Fitting a nanobody to a Streptomyces RidA family protein

A valine sat in a loop of our target, just after a proline, making a small greasy landmark beside a mostly helical surface. The target was a RidA family protein from Streptomyces, possibly a single domain of it, and the binder was a nanobody. Structures and binding effects alike came from computer models, not from measurements.

Target sequence: MRVGPFLFTSGQGPLDPVTGEMPADFGAQVRQVLANVEAVVAAVGGDRTSITRCTCYLADPSHFPQFNAVYREFFADCTPLPARTTVVARPVREGVLVEMDAVAALG

Starting nanobody: QVQLQESGGGLVQAGGSLRLSCAASGSSFSRGRVGWYRQAPGKEREFVATILASGYTDYADSVKGRFTISRDNAKNTVYLQMNSLKPEDTAVYYCAVAIYSEARGFIPTVYWGQGTQVTVSS

Co-folded model of the target and the binder:
């Protein structure tokens, strides 16, 4: 959903958009979610530096250290980092360990 | 409408290298997400590598360090450089693109290539 200079993404799960398959490994799920968010932002001419906010949903709080490591690597060259909220929540699809939505500023 | 054509497959001895190409015609895929997938006889199709419009790449664990995906947007082509090939890499390799558009609510449209056979002899 695009409003003025802002893009609001839907929640992105860890599914490969080509096959609909999901990796079992948590780290791989995080990389897939981030790639899916980036793909939506790229479709309107943005990039990962356009992302200003991420809302992150983890099924298990014990995964946060690994989530944070992958997340920070993904945004390593971005200054400033997106504003972030991370909560524990069970995504509705079985096997999904992480989900994310984002806001990007395009202009 | 995007049409994809793979090339570069063939027979190679273990330890050898091949470079696969996936050329697109129709709409530009410079903003698309391109992936390589493979299917060995009697097995499910599996993810191999992906490259996003941003240049971000990711790989299946089984090929990481040996395979490199890259793109040339001027030629509308994506490449898979496969080094240190093993017999277990034997499969039909498919390229596919997921194209997102605002008009479709950012639901990706997926286009598949025809596949190219890679055979690695021991």
């Amino acid at each position: 959903m695009r409003v003025g200079p802002f893009l609001f993404t839907s929640g992105q799960g860890p599914l490969d958009p080509v096959t609909g398959e999901m990796p079992a490994d948590f780290g791989a799920q995080v990389r897939q979610v981030l790639a899916n968010v980036e793909a939506v932002v790229a479709a309107v001419g943005g990039d990962r530096t356009s992302i200003t906010r991420c809302t992150c949903y983890l099924a298990d709080p014990s995964h946060f250290p690994q989530f944070n490591a992958v997340y920070r690597e993904f945004f390593a060259d971005c200054t400033p980092l997106p504003a972030r909220t991370t909560v524990v929540a069970r995504p509705v699809r079985e096997g999904v360990l992480v989900e994310m939505d984002a806001v990007a500023a395009l202009g | 409408q995007v049409q994809l054509q793979e090339s570069g497959g063939g027979l190679v001895q273990a330890g050898g290298s091949l470079r696969l190409s996936c050329a697109a015609s129709g709409s530009s895929f410079s903003r698309g997400r391109v992936g390589w997938y493979r299917q060995a006889p009697g097995k499910e199709r599996e993810f191999v590598a992906t490259i996003l419009a941003s240049g971000y790449t990711d790989y299946a664990d089984s090929v990481k360090g040996r395979f490199t995906i890259s793109r040339d947007n001027a030629k509308n082509t994506v490449y898979l450089q496969m080094n240190s090939l093993k017999p277990e890499d034997t499969a039909v390799y498919y390229c596919a693109v997921a194209i997102y558009s605002e008009a479709r609510g950012f639901i990706p449209t997926v286009y598949w290539g025809q596949g190219t056979q890679v055979t690695v002899s021991s």

Numbering ran sequentially along each chain, without an antibody scheme. In the starting model, the nanobody's framework and CDR3 surrounded that loop, at target Pro17 and Val18. CDR2 lay along the helix bearing target Ala35 and Glu38, while CDR3 also reached target Leu7, Val40 and Val44. Each trial made substitutions in the nanobody and was compared with the current lead, initially this starting design.

Trial 1. A98Y/F106Y greatly impaired predicted binding. In CDR3, Ala98 had rested against target Pro17, and Phe106 against target Leu7, Val40, Ala43 and Val44. The variant could not be placed reliably, so we had no new contacts to inspect, and this trial alone could not assign blame.

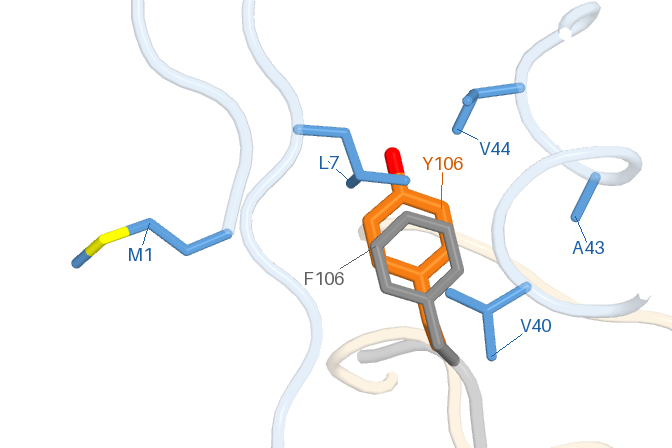
F106Y near target Leu7, Val40, Ala43 and Val44, with the old side chain gray, the new one orange and target residues blue. Dashes in these pictures mark polar contacts in a single prediction; the text counts only contacts that most of the models share.

Trial 2. The R33K mutant was expected to bind less avidly than the current lead. In CDR1, Arg33 had touched target Pro17 and hydrogen-bonded to target Gln32 and Asn36. Lysine kept the charge and the proline contact but made neither bond, suggesting that charge alone was insufficient here.

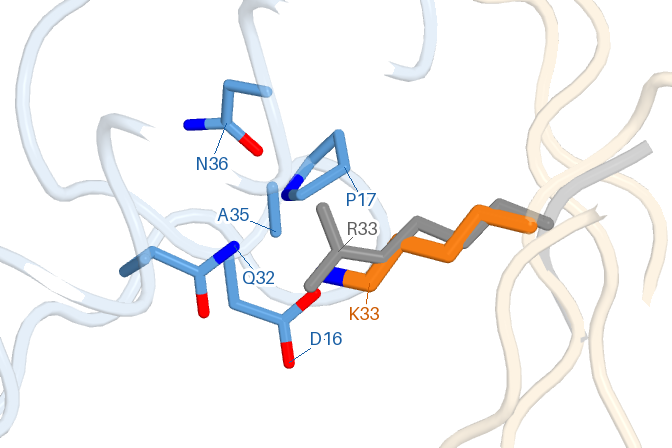
R33K near target Pro17, Gln32 and Asn36.

Trial 3. In the P108F variant, predicted binding was far weaker. Pro108 in CDR3 had only grazed target Pro17, and with phenylalanine no trustworthy complex emerged. Perhaps the proline shaped the loop, or perhaps the larger ring lacked room.

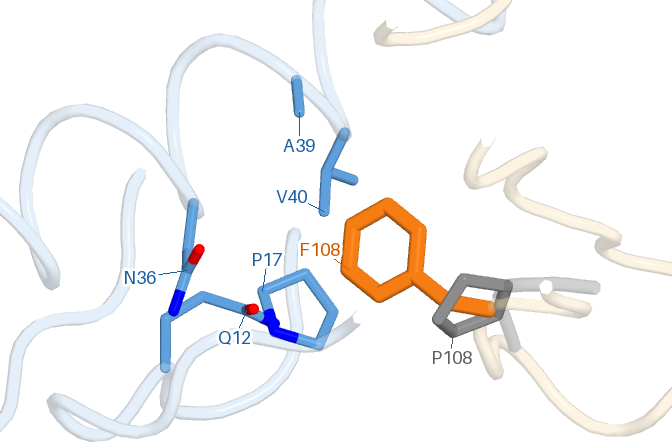
P108F near target Pro17, Asn36, Ala39 and Val40.

Trial 4. Set against the current lead, Y100R was predicted to underperform badly. Tyr100 in CDR3 had covered target Ala39 and Val40, whereas the arginine variant had no dependable placement. A charged side chain was plausibly a poor cover for that nonpolar stretch of helix.

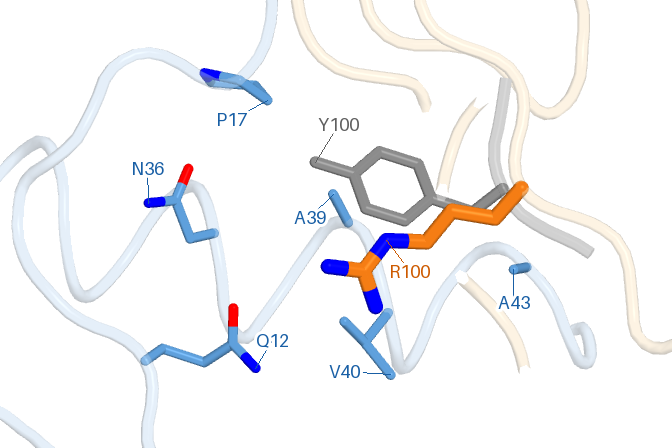
Y100R laid onto the earlier pose, near target Ala39, Val40 and Ala43.

Trial 5. R31N left predicted binding essentially unmoved. The nanobody's Arg31, in CDR1, had hydrogen-bonded to the backbone of target Ala42. Asparagine made no lasting contact, and the bond from Arg33 to target Gln32 also disappeared, apparently at little net cost. We still had our starting design as the current lead.

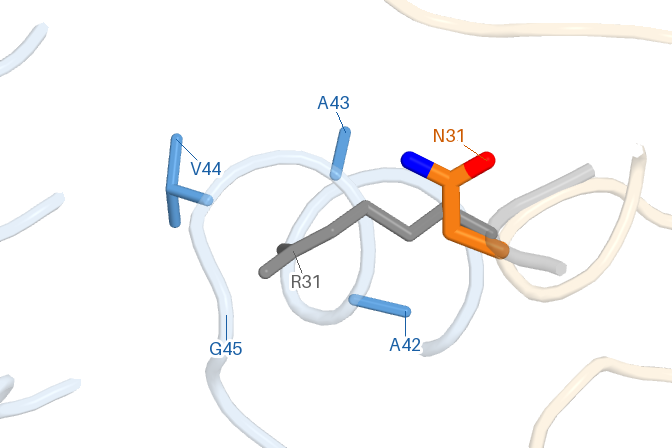
R31N near target Ala42 and Ala43.

Trial 6. The A98K mutant was expected to bind far less avidly. A long, charged side chain replaced the methyl group against target Pro17, and the model found no convincing arrangement. With the tyrosine in trial 1, this suggested that position 98 had little spare room.

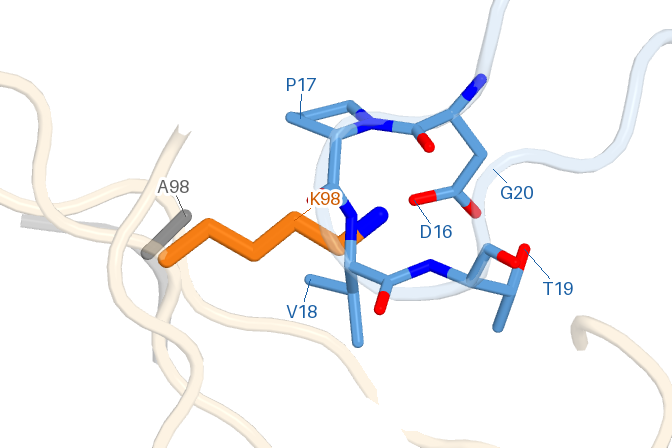
A98K laid onto the earlier pose, near target Pro17 and Val18.

Trial 7. In the R31N/Y56R variant, predicted binding was stronger, and it became the current lead. Tyr56 in CDR2 had only skimmed the target. Arginine formed a salt bridge with target Glu38 and lay against target Arg48, despite their like charges. Asn31 traded the backbone bond for contact with target Ala43, and Leu52 and Ala53 settled against target Ala42, although Arg33 and Tyr37 lost their hydrogen bonds. Since R31N alone had been neutral, Y56R was the likelier source of the gain.

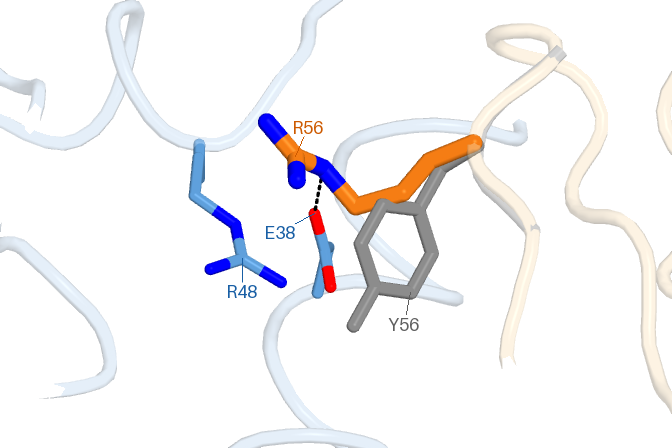
Y56R near target Glu38 and Arg48, with the old binder laid onto the new pose.

Trial 8. The substitution set A96F/V110F fell far below the current lead in predicted binding. In CDR3, Ala96 had brushed target Val18 and Val110 had leaned on it. Both phenylalanines contacted that valine, and Phe110 also reached target Pro17, which Pro108 no longer touched. Crowding was a possible explanation, but we could not separate the substitutions.

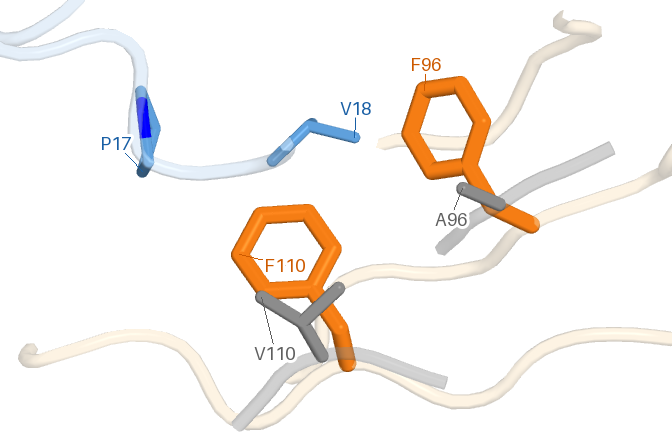
A96F/V110F near target Pro17 and Val18.

Trial 9. F106Y, this time alone, made no appreciable difference to predicted binding. Tyrosine kept the ring against target Leu7, Val40 and Val44, although both it and the nanobody's Glu102 lost contact with target Arg2. The hydroxyl seemed tolerable, pointing toward A98Y as the trouble in trial 1, albeit on a different background.

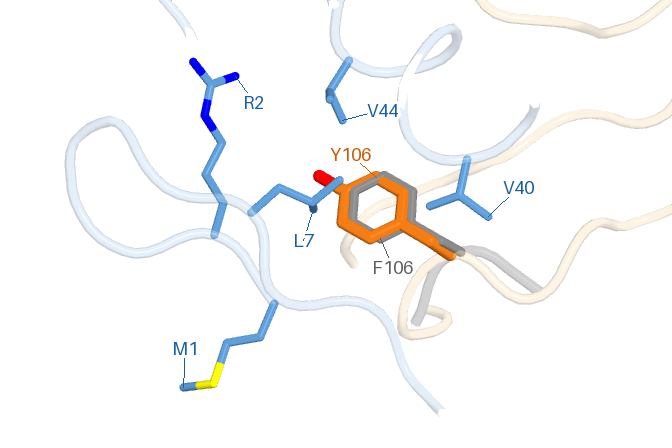
F106Y near target Arg2, Leu7, Val40 and Val44.

Trial 10. The R33G/E102W mutant was expected to bind much less avidly. Arg33 had by now been only lightly touching the target, around Pro17 and Asn36, while Glu102 in CDR3 had rested on target Arg2. Neither replacement held a contact, and Phe106 also left Arg2. Glycine may have left a gap, and tryptophan removed a complementary charge; either could have mattered.

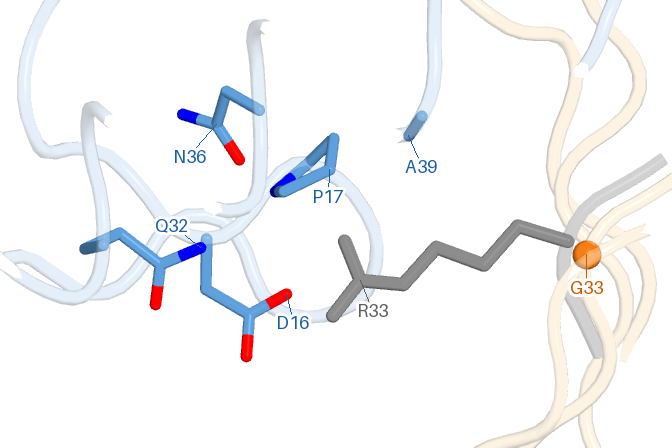
R33G near target Pro17, Gln32 and Asn36.

Trial 11. In the F106L/V110L variant, predicted binding was weaker. Leu106 kept the nonpolar partners of phenylalanine but lost target Arg2. Leu110 added target Pro17 to its Val18 contact, while Pro108 again lost that proline and Leu52 left target Ala42. Hydrophobicity alone seemed insufficient, though neither substitution was isolated.

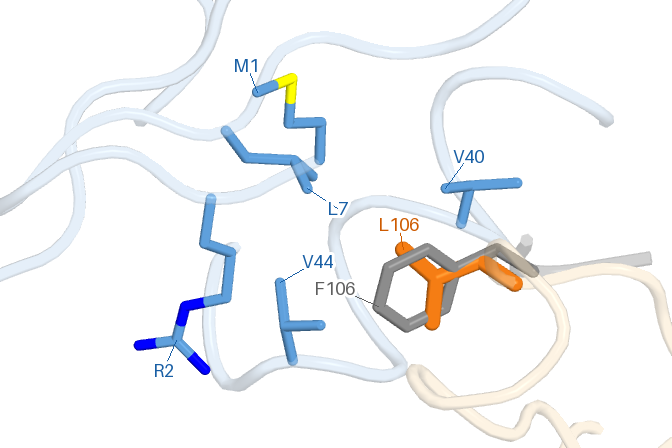
F106L near target Arg2, Leu7, Val40 and Val44.

Trial 12. Measured against the current lead only in the model, L52N underperformed. Leu52 in CDR2 had lain across target Glu38, Ala39 and Ala42. Asparagine hydrogen-bonded to Glu38 instead, and Arg56 lost its salt bridge to that same glutamate. The new bond apparently did not repay the loss of the bridge and the nonpolar cover.

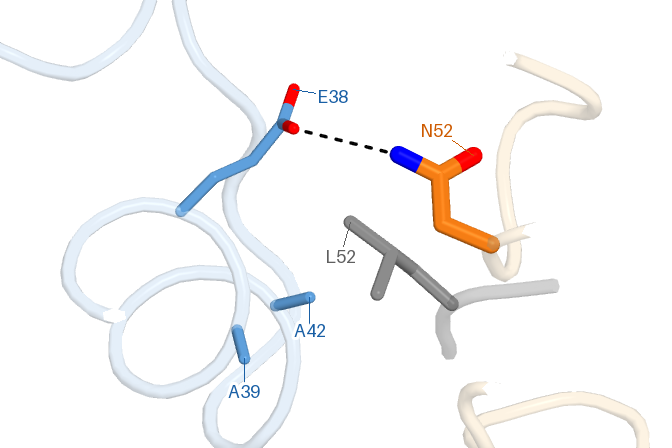
L52N near target Glu38, Ala39 and Ala42.

Trial 13. R33Y improved predicted binding and was carried forward. Where arginine had made only glancing contacts, tyrosine lay against target Pro17 and Val18 and hydrogen-bonded to target Gln32. Framework Tyr37 regained its bond to target Asp16, and Leu52 shifted from target Ala39 and Ala42 to Ala35. A ring with a polar tip seemed to suit both the greasy loop and the nearby amide, a combination lysine had not offered.

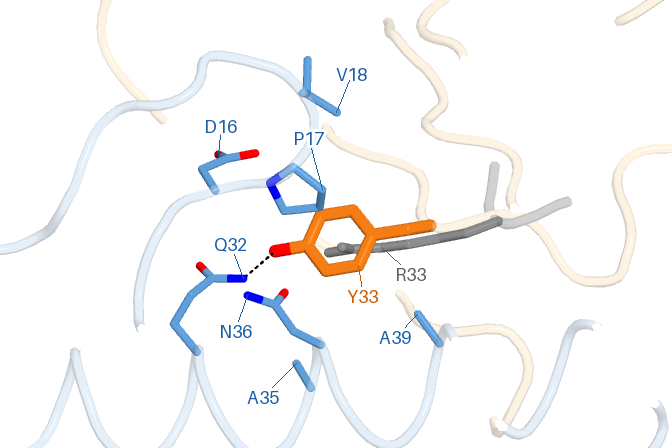
R33Y near target Pro17, Val18 and Gln32.

Trial 14. The Y33E/Y100P mutant was expected to bind far less avidly. It removed the ring at target Pro17, Val18 and Gln32 together with the ring over target Ala39 and Val40, and no credible complex remained. A charge beside the nonpolar loop or a constrained CDR3 backbone could each have contributed.

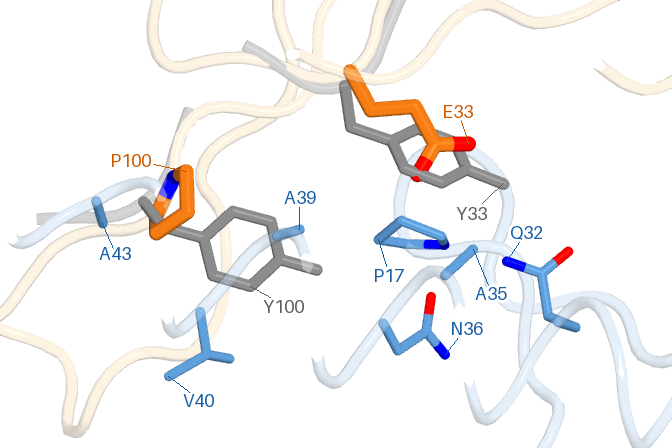
Y33E/Y100P laid onto the earlier pose, near target Pro17, Gln32, Ala39 and Val40.

Trial 15. In the A96V variant, predicted binding was far weaker. Valine touched target Val18, as alanine had, but the whole nanobody shifted. Tyr33 lost target Pro17 and its bond to Gln32, and Tyr37 no longer rested against target Asp16. New CDR2 contacts with target Ala39, Ala42 and Asp47 did not compensate. As trial 8 had hinted, even modest bulk here probably prevented proper seating.

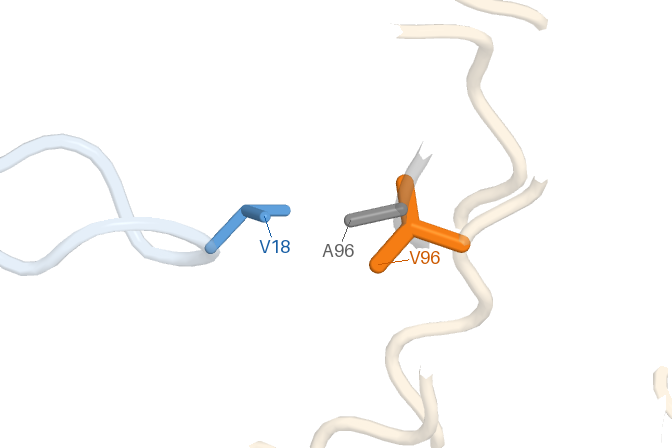
A96V beside target Val18.

Trial 16. R56W was predicted to outperform the current lead and took its place. Arg56, by now without its salt bridge, had been lying against the like-charged target Arg48. Tryptophan kept that contact and added target Arg31, Ala35 and Phe74. Its broad, neutral ring probably relieved repulsion while spanning a surface that the original tyrosine had only skimmed.

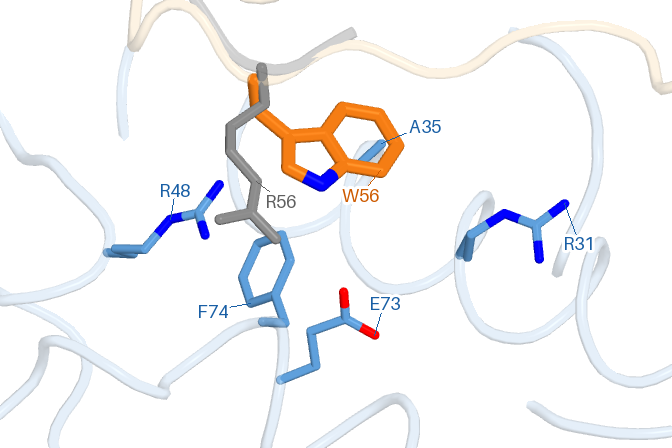
R56W near target Arg31, Ala35, Arg48 and Phe74.

Trial 17. N31R/G32A did not noticeably move predicted binding, and we kept the current lead. Asn31 had just brushed target Ala42, while the restored arginine hydrogen-bonded to the backbone of target Ala43. Position 32 stayed clear of the target either way. As in trial 5, a backbone bond at this edge seemed to matter little.

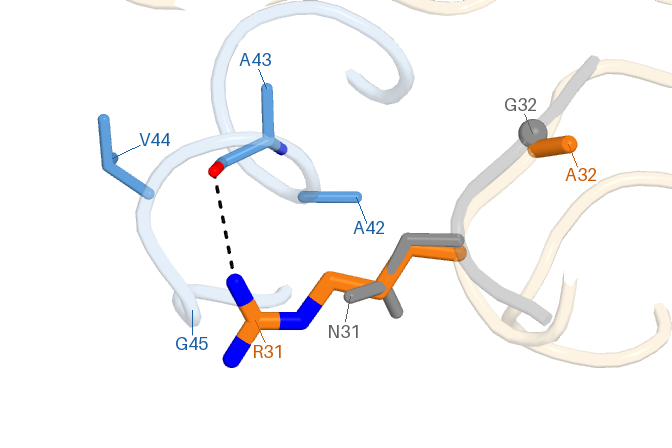
N31R/G32A near target Ala42 and Ala43.

Trial 18. The S101I mutant was expected to bind about as well as the current lead and was not kept. Ser101 in CDR3 had faintly touched target Ala43, and isoleucine found no stable partner, so its added nonpolar surface apparently went unused.

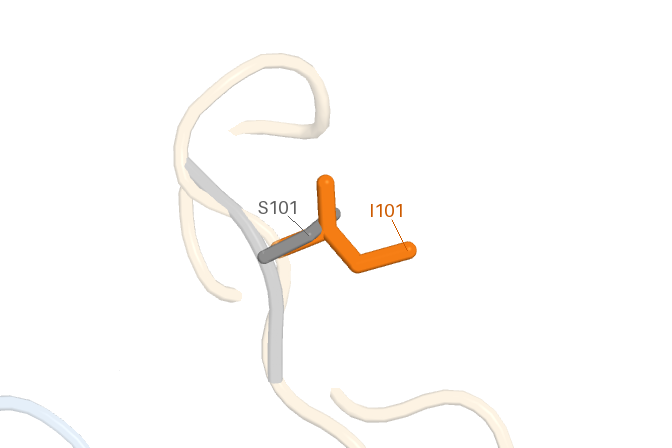
S101I, with no target residue close enough to be drawn.

The best design overall came from trial 16 and carried R31N/R33Y/Y56W. Its modelled interface was confident, and its predicted binding was far better than at the start.

Final nanobody: QVQLQESGGGLVQAGGSLRLSCAASGSSFSNGYVGWYRQAPGKEREFVATILASGWTDYADSVKGRFTISRDNAKNTVYLQMNSLKPEDTAVYYCAVAIYSEARGFIPTVYWGQGTQVTVSS

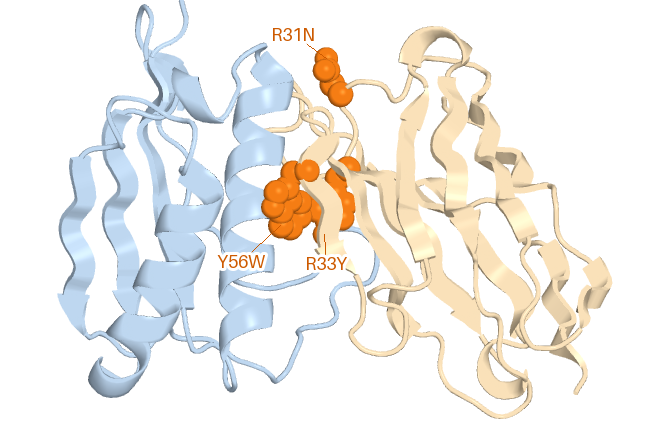
The final complex, with the target pale blue, the binder pale orange and side chains that differ from the start as orange spheres.

So what did this target want? At its Pro17 and Val18 loop, the predictions favored a close fit: tyrosine at nanobody position 33, also bonding to target Gln32, small alanines at 96 and 98, and proline at 108. Val110 and framework Tyr37 and Trp112 completed that enclosure, though none was tested alone.

Along the helical face, they favored tryptophan at 56 among target Arg31, Ala35, Arg48 and Phe74, leucine at 52, and tyrosine at 100 over target Ala39 and Val40. Either phenylalanine or tyrosine served at 106, against target Leu7, Val40 and Val44. Polar links from Ser54, Asp58 and Glu102 to target Glu38, Arg31 and Arg2, respectively, were present in the final model, but their individual worth remained unknown.

Nanobody positions 31, 32 and 101 seemed tolerant of the changes tried. The things to avoid, by these predictions, were extra bulk at 96, 98 or 108, and charged or small polar side chains in place of the nonpolar cover at 100 and 52.